Nanobody design against an HTH arsR-type domain-containing protein

Target, an HTH arsR-type domain-containing protein: MNYDELSDVLKVIADPNRLKILELISCEGLKACEILENFHFSQPTLSYHMKLLYSSGLVHKSRQGRWIFYRLNDQRVDQVKEMFQQVFGADQSRCLCQEIRLQEAER

Starting nanobody, numbered sequentially rather than by an antibody scheme: QVQLQESGGGLVQAGGSLRLSCAASGSIISKNDNGWYRQAPGKEREFVATIRFLNYTEYADSVKGRFTISRDNAKNTVYLQMNSLKPEDTAVYYCAVIKRSDDLSGDDTYYWGQGTQVTVSS

In silico complex, binder last:
């Protein structure tokens, strides 16, 4: 488990505007101008949010004419879901918590 | 004035390993996306691996499981660990820094290194 990687992507998700953006593009992608229409903030503010989402791997971008088109990266989304599940003990045969408790009981 | 310097190339036998390094001036490695590309003689430059600003990695299918991209922000250096090398991996390897546009309609900017030769003998 790469805790730093998971923490970085969760910090990107932990923002109301970025959550709404992800939901808006979840069924099919949208152009940047279409995303912006759902908010009251400026184009540079949207650019900041999209840069974080893209940099975390959660979205793909492509050029369609003069506009950037954004869509979910479903593979990355599934990867993040799996990493998150592992924190909550999805693999009971290799429970990190169990190893720590055995060490503490010996002291 | 972005300057990228690859190192670590050379001649190696099939099945061997090499680690490529790409050093840059300033903080451009840690603030941008980074990539490795390669070009064999008579072929077009092809994608090998990328690492995005927040550490999402992608690989070409031909290198998955054998190559690993990483970076060290303190040293402003990006690496490509190449294992289980095949003669087909013979190429000039280029480091890239990819500055993503801050404008929703702007183009990304690619900065290329000079390249380092990797030769895998059979």
């Amino acid at each position: 488990m790469n805790y730093d990687e998971l923490s970085d992507v969760l910090k990107v998700i932990a923002d109301p505007n970025r959550l709404k953006i992800l939901e808006l593009i979840s069924c099919e992608g949208l152009k940047a101008c279409e995303i912006l229409e759902n908010f009251h903030f400026s184009q540079p503010t949207l650019s900041y949010h999209m840069k974080l989402l893209y940099s975390s791997g959660l979205v793909h971008k492509s050029r369609q004419g003069r506009w950037i088109f954004y869509r979910l990266n479903d593979q990355r989304v599934d990867q993040v879901k799996e990493m998150f599940q592992q924190v909550f003990g999805a693999d009971q045969s290799r429970c990190l918590c169990q190893e720590i408790r055995l060490q503490e009981a010996e002291r | 004035q972005v300057q990228l310097q690859e190192s670590g190339g050379g001649l190696v036998q099939a099945g061997g390993s090499l680690r490529l390094s790409c050093a840059a001036s300033g903080s451009i490695i840690s603030k941008n996306d980074n990539g490795w590309y390669r070009q064999a003689p008579g072929k077009e430059r092809e994608f090998v691996a990328t690492i995005r600003f927040l550490n999402y990695t992608e690989y070409a299918d031909s290198v998955k499981g054998r190559f690993t991209i990483s970076r060290d922000n303190a040293k402003n250096t990006v690496y490509l660990q190449m294992n289980s090398l095949k003669p087909e991996d013979t190429a000039v390897y280029y480091c890239a820094v990819i500055k993503r546009s801050d404008d929703l309609s702007g183009d990304d900017t690619y900065y290329w290194g000079q390249g380092t030769q990797v030769t895998v003998s059979s």

All structures and binding outcomes described here were computed, not measured.

Step 1. R100Q changed CDR3 of the starting design, the first template. Arg100 had rested against target Tyr54 and hydrogen-bonded to it, with its positive charge close to target Lys61. Judged against the template, the variant's predicted hold on the target was far firmer. Gln100 lay against target Lys51 and Tyr54 and formed a hydrogen bond with Ser55. A neutral, polar side chain probably suited this lysine-flanked patch better than another positive charge. R100Q was carried forward.

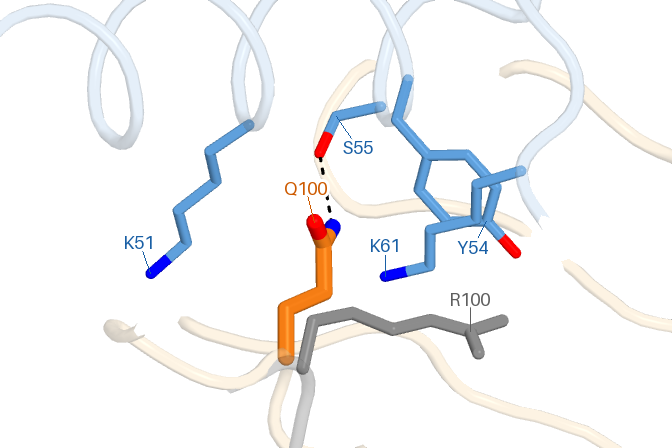
R100Q with target Lys51, Tyr54, Ser55 and Lys61, showing the old side chain in gray, the new one in orange and target residues in blue. Only one of the repeated predictions is pictured each time, with dashes for its possible hydrogen bonds; the description keeps to bonds found in a majority of the models.

Step 2. F53M replaced a CDR2 phenylalanine that had leaned on target Ser55. With this change, recognition of the target was predicted to improve. Met53 touched the same serine. Elsewhere, binder Arg52 gained contact with target Gly57 and a hydrogen bond to His60, binder Ser105 reached target Arg66, and binder Tyr56 left target Ser56. The flexible methionine may have let its neighbors settle more favorably. F53M joined the template.

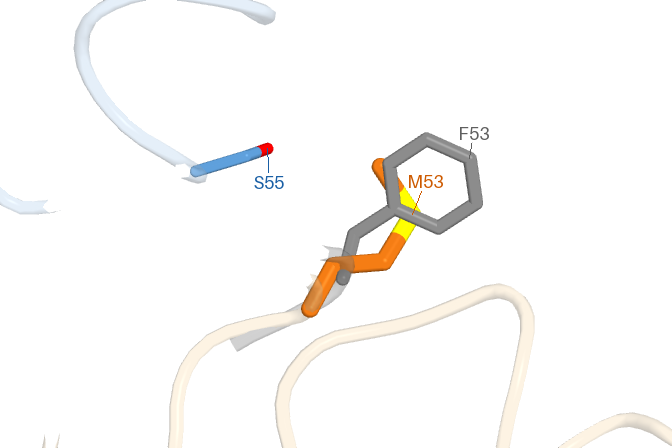
F53M beside target Ser55.

Step 3. S105A removed the hydroxyl from a CDR3 serine that had touched target Arg66 and hydrogen-bonded through its backbone to Arg63. In the S105A variant, modelled recognition of the target was about the same. Ala105 kept the backbone bond and lost the Arg66 contact, which suggested that the hydroxyl contributed little. The template kept Ser105.

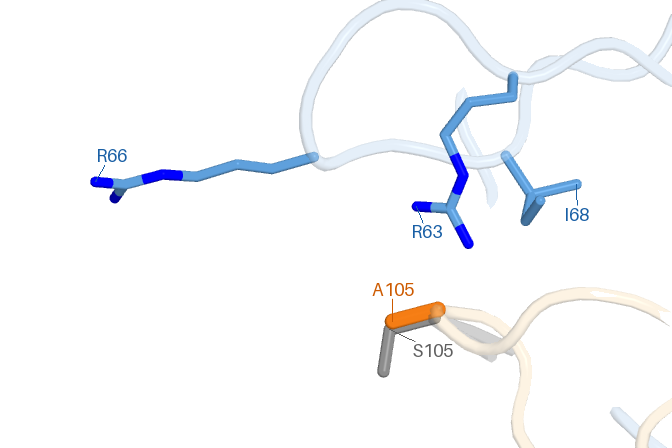
S105A with target Arg63, Arg66 and Ile68.

Step 4. Q100R put arginine back in place of the glutamine that had contacted target Lys51 and Tyr54 and hydrogen-bonded to Ser55. Against the template, the variant's computed hold was far looser. Arg100 engaged only target Tyr54, while binder Leu104 lost contact with target Trp67 and binder Ser105 with target Arg66. This agreed with step 1 and supported the inference that the smaller, neutral amide fitted this site better. Gln100 stayed.

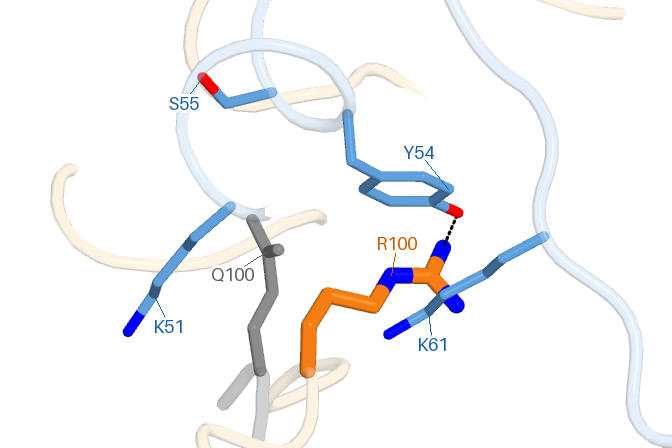
Q100R among target Lys51, Tyr54, Ser55 and Lys61.

Step 5. R52E reversed a charge in CDR2. Arg52 had hydrogen-bonded to target His60 and to the backbone of Tyr54 and Val59, while lying along Tyr54, Ser55 and Gly57. With R52E made, recognition was expected to deteriorate sharply. Glu52 managed only a hydrogen bond to the backbone of target Gly57. Binder Gln100 gained a bond to target Lys61, and binder Ser105 left target Arg66. Glutamate is shorter and cannot donate hydrogen bonds to backbone carbonyls as arginine can, which likely explained the lost network. The change was dropped.

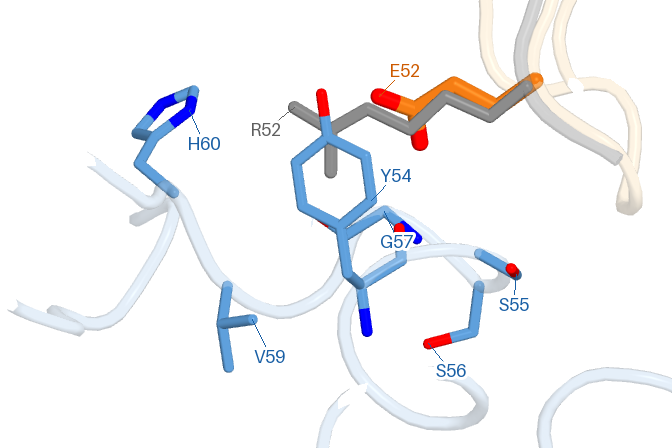
R52E with target Tyr54, Ser55, Gly57, Val59 and His60.

Step 6. N55G removed the side chain of a CDR2 asparagine that had made no lasting contact with the target. In the N55G variant, predicted recognition was better. Gly55 only grazed target Glu5 and Arg76, but the backbone of binder Leu54 gained a hydrogen bond to target Arg76, and binder Tyr56 settled against target Asn73 and bonded to Gln75. Binder Arg52 lost its contact with target Ser55. Glycine allows backbone angles that other residues disfavor, so it may have eased the loop into a closer fit. N55G entered the template.

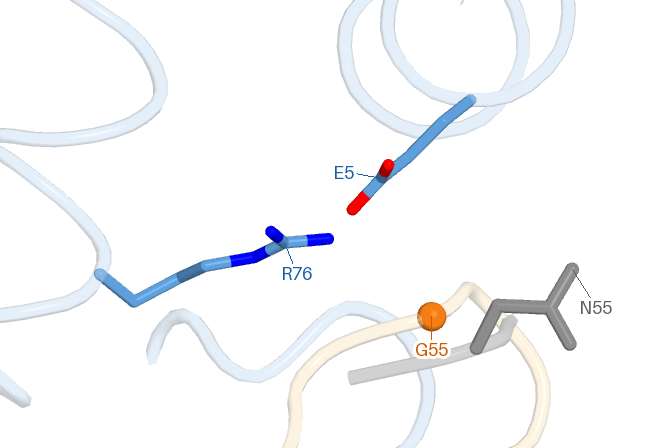
N55G near target Glu5 and Arg76.

Step 7. D33N neutralized a CDR1 aspartate that had only brushed target Tyr54. Judged against the template, the predicted hold was neither firmer nor looser. Asn33 made marginal contact with target Tyr54 and Ser55, and binder Asp103 gained a hydrogen bond to target Gln43. The charge at this peripheral position seemed to matter little. Asp33 was retained.

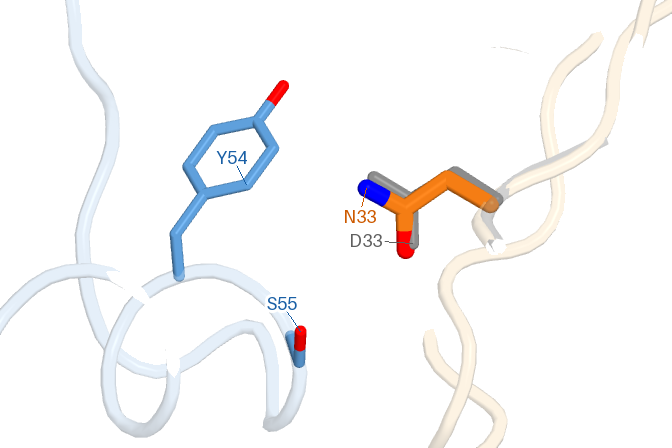
D33N next to target Tyr54 and Ser55.

Step 8. R52Y substituted an aromatic ring for the arginine that had bonded to target His60 and the backbone of Tyr54 and Val59. With this change, recognition was predicted to deteriorate. Tyr52 lay against target Tyr54, Ser55 and Gly57 without those bonds. Binder Glu58 gained hydrogen bonds to target His60 and Asn73, but binder Leu54 lost its links to target Asp8 and Arg76, and binder Tyr56 its bond to target Asn73. Covering the surface apparently could not replace arginine's hydrogen bonding. Arg52 stayed.

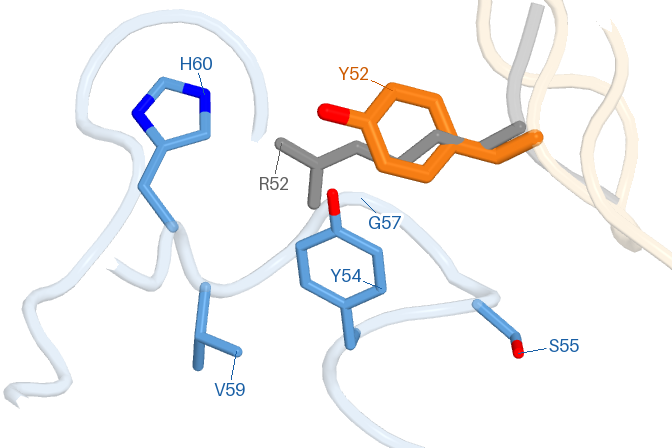
R52Y with target Tyr54, Ser55, Gly57, Val59 and His60.

Step 9. S105R placed a long, positive side chain where serine had touched target Arg66 and made a backbone bond to Arg63. In the S105R variant, computed recognition was essentially unchanged. Arg105 preserved both interactions and also reached target Trp67. The added contact brought no evident benefit, consistent with a position that worked mainly through its backbone. The change was not adopted.

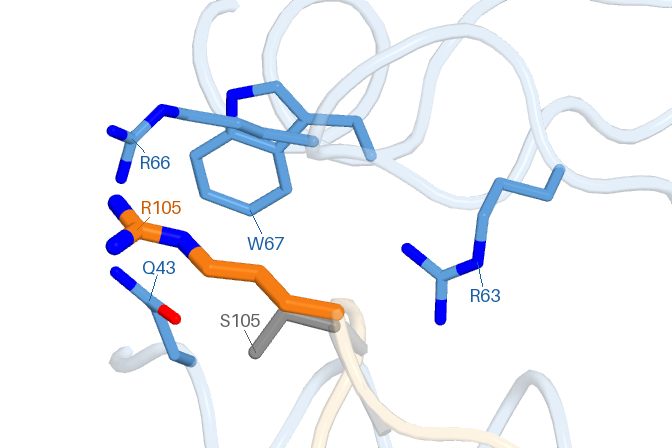
S105R with target Gln43, Arg63, Arg66 and Trp67.

Step 10. D103F exchanged a CDR3 aspartate, which had lightly touched target Gln43 and Ser47, for phenylalanine. Compared with the template, the variant's modelled hold was looser. Phe103 nestled among target Met50, Lys51, Tyr54, Lys61 and Tyr70. However, binder Gln100 lost its contact with target Lys51 and its bond to that residue's backbone, and binder Tyr56 no longer rested on target Gln75. The ring may have competed for a patch that Gln100 already used well. Asp103 was kept.

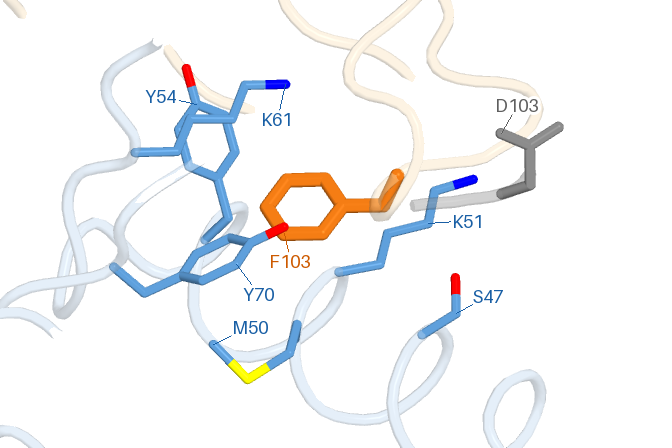
D103F, with the old binder laid onto the new pose, among target Ser47, Met50, Lys51, Tyr54, Lys61 and Tyr70.

Step 11. D33L put a hydrophobic side chain in place of the aspartate that had skimmed target Tyr54. With D33L made, recognition was expected to worsen. Leu33 sat against that tyrosine, while binder Leu104 lost its contact with target Met50 and its backbone pairing with Ile68. Since asparagine had been tolerated, this position may have preferred a polar residue, though the local contacts did not show why. The template was unchanged.

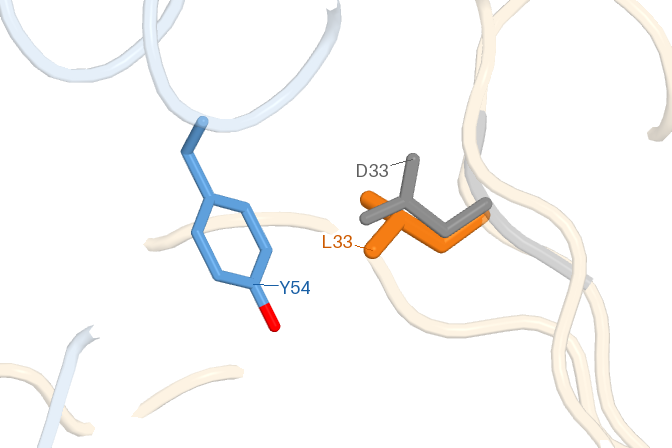
D33L beside target Tyr54.

Step 12. L54R replaced a CDR2 leucine that had contacted target Asp8, Ser55 and Ser56, with its backbone bonded to Arg76 and to the backbone of Ser55. In the L54R variant, predicted recognition was far poorer. Arg54 formed a salt bridge with target Asp8, touched Val12 and kept the serine interactions, but the Arg76 bond disappeared. Despite some gains elsewhere, binder Tyr56 lost its packing against target Asn73 and Gln75, and binder Gln100 its bond to the backbone of target Lys51. The long, charged side chain probably unsettled the loop at a cost the salt bridge could not repay. Leu54 stayed.

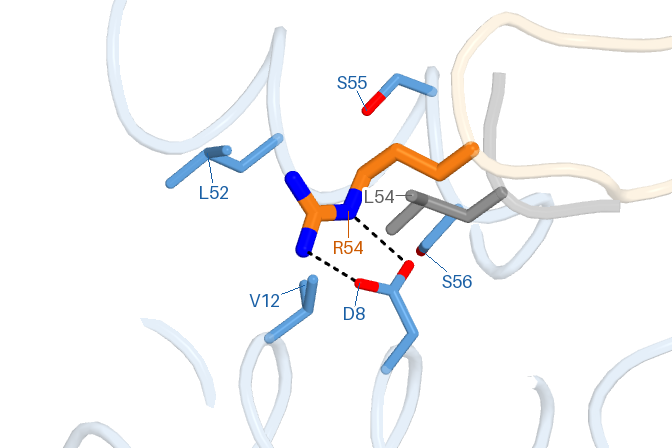
L54R with target Asp8, Val12, Leu52, Ser55 and Ser56.

Step 13. D33E lengthened the acidic side chain that had made glancing contact with target Tyr54. Judged against the template, the computed hold was about equally firm. Glu33 lay against the tyrosine and hydrogen-bonded to it. Binder Leu104 lost the same interactions with target Met50 and Ile68 as in step 11, so those losses alone could not explain the leucine result. Polarity was what the tolerated residues here had in common. The change was not carried forward.

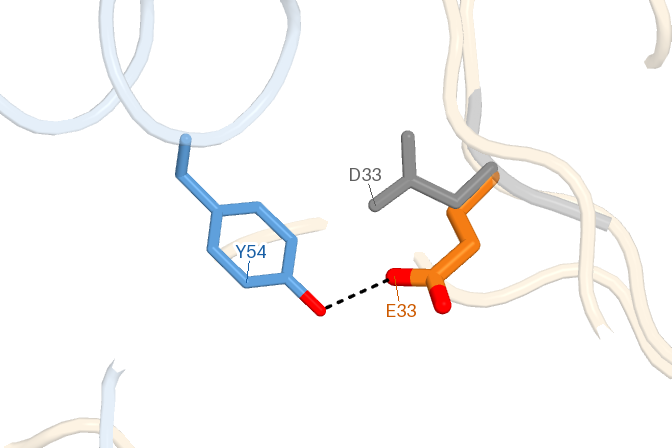
D33E beside target Tyr54.

Step 14. Y56Q replaced a CDR2 tyrosine that had spread across target Gly57, Asn73, Gln75, Arg76 and Gln79, hydrogen-bonding to Asn73 and Gln75. With this change, recognition was predicted to deteriorate. Gln56 touched only target Gly57 and Arg76 and made neither bond. Glutamine likely lacked the broad face and reach that let tyrosine span these loop and helix residues. Tyr56 was retained.

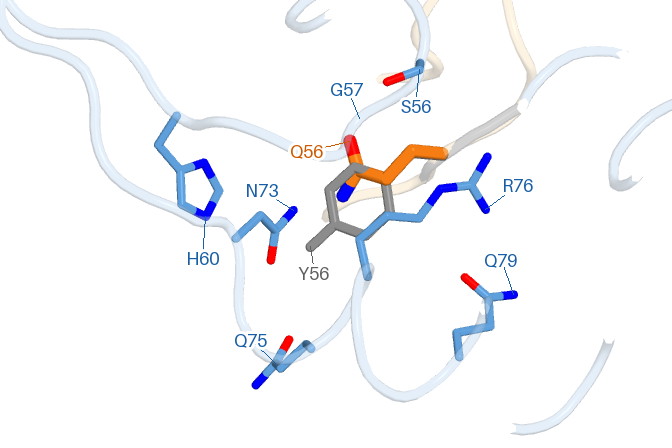
Y56Q with target Gly57, Asn73, Gln75, Arg76 and Gln79.

Step 15. E58S shortened and neutralized a CDR2 glutamate that had just reached target His60. In the E58S variant, modelled recognition was intact, at about the template's level. Ser58 had no persistent contact with the target, suggesting that this position added little to the interface. The template kept Glu58.

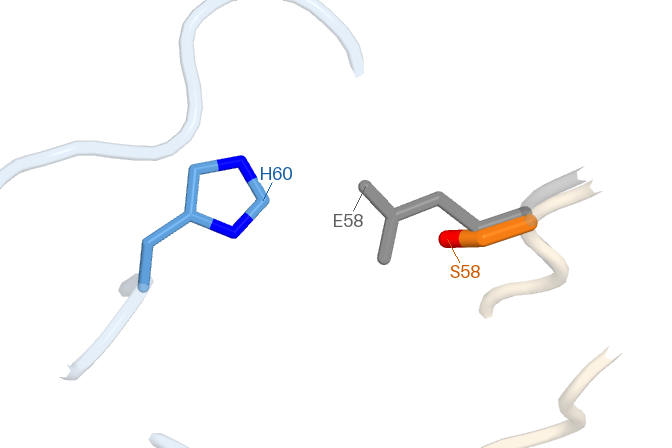
E58S near target His60.

Step 16. S101D introduced a negative charge at a CDR3 serine that had grazed target Ser47 and Lys51. Against the template, the predicted hold was neither firmer nor looser. Asp101 formed a salt bridge with target Lys61, and the backbone of binder Asp103 bonded to target Gln43. Meanwhile, binder Gln100 lost its bond to that lysine, and binder Leu104 lost its contact with target Trp67 and its backbone pairing with Ile68. The gains and losses may have cancelled. Ser101 stayed.

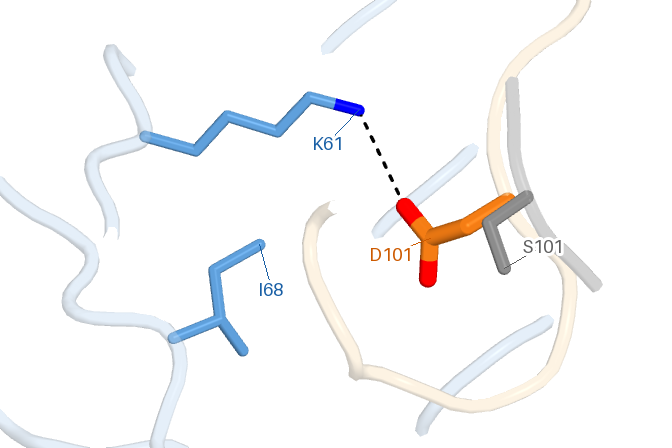
S101D with target Lys61 and Ile68.

Step 17. L54N put a polar residue of similar size where leucine had touched target Asp8, Ser55 and Ser56 and made backbone bonds to Ser55 and Arg76. With L54N made, recognition was expected to deteriorate greatly. Asn54 kept the serine interactions and added a bond to the backbone of target Ser56, but lost Asp8 and Arg76. Binder Tyr56 also disengaged from target Gln75. Together with step 12, this suggested that leucine's nonpolar bulk helped seat the loop, including the nearby tyrosine. The change was dropped.

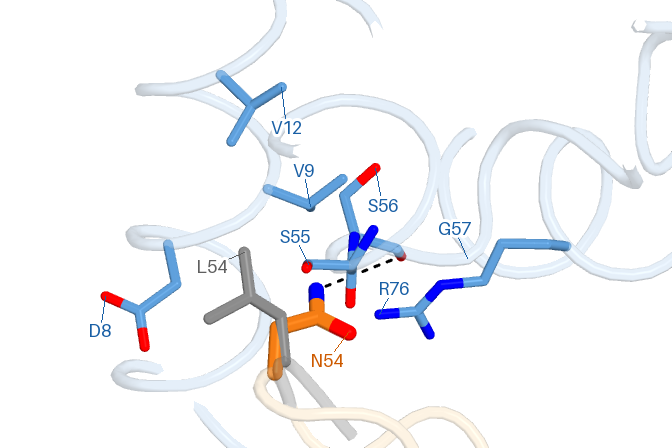
L54N with target Asp8, Val9, Val12, Ser55, Ser56 and Arg76.

Step 18. S105W introduced a large aromatic side chain at the serine that had contacted target Arg66 and bonded through its backbone to Arg63. In the S105W variant, predicted recognition was much the same. Trp105 rested on target Trp67 instead of Arg66 and kept the backbone bond. That bond had survived with every residue tried here, which probably accounted for the tolerance. The template kept Ser105.

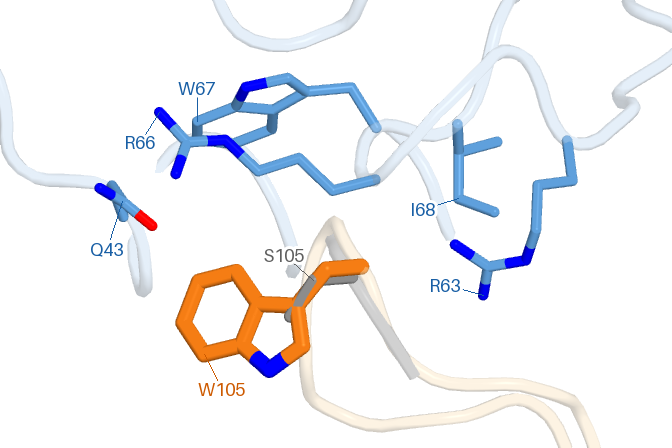
S105W with target Gln43, Arg63, Arg66, Trp67 and Ile68.

The best design was the template reached in step 6, carrying F53M, N55G and R100Q. It was predicted to bind far better than the starting nanobody, and its interface was modelled with confidence.

Final sequence: QVQLQESGGGLVQAGGSLRLSCAASGSIISKNDNGWYRQAPGKEREFVATIRMLGYTEYADSVKGRFTISRDNAKNTVYLQMNSLKPEDTAVYYCAVIKQSDDLSGDDTYYWGQGTQVTVSS

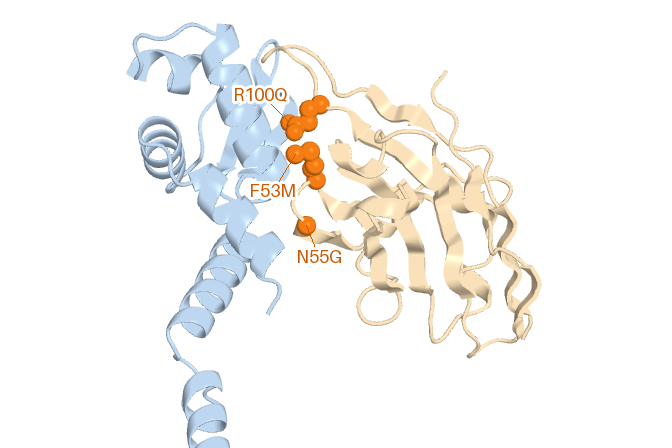
The whole final complex, with the target in pale blue, the binder in pale orange and the side chains changed by F53M, N55G and R100Q marked as orange spheres.

Against this target, the predictions favored a CDR2 with a hydrogen-bond-donating arginine at 52 facing the target backbone and His60, a nonpolar leucine at 54 against target Asp8, Ser55 and Ser56, and a tyrosine at 56 reaching target Asn73 and Gln75. Methionine at binder position 53 and glycine at 55 seemed to help by letting these neighbors fit.

In CDR3, they favored a neutral glutamine at 100, among target Lys51, Tyr54, Ser55 and Lys61. The modelled interface also included salt bridges from binder Asp102, Asp107 and Asp108 to target Lys51, Arg63 and Lys61, respectively, and binder Leu104 in a largely hydrophobic pocket that included target Ala32, Leu46, Met50, Trp67 and Tyr70. Those binder residues were never varied, so their importance was inferred from contacts alone. Binder position 105 accepted small and large side chains, 58 accepted serine, 101 accepted aspartate, and 33 accepted the polar residues tried.

In the binder, the predictions argued against arginine at 100, glutamate or tyrosine at 52, charged or polar residues at 54, glutamine at 56, phenylalanine at 103 and leucine at 33. They did not favor a new salt bridge or broader packing when it came at the expense of the contacts made by binder Arg52, Leu54, Tyr56 and Gln100.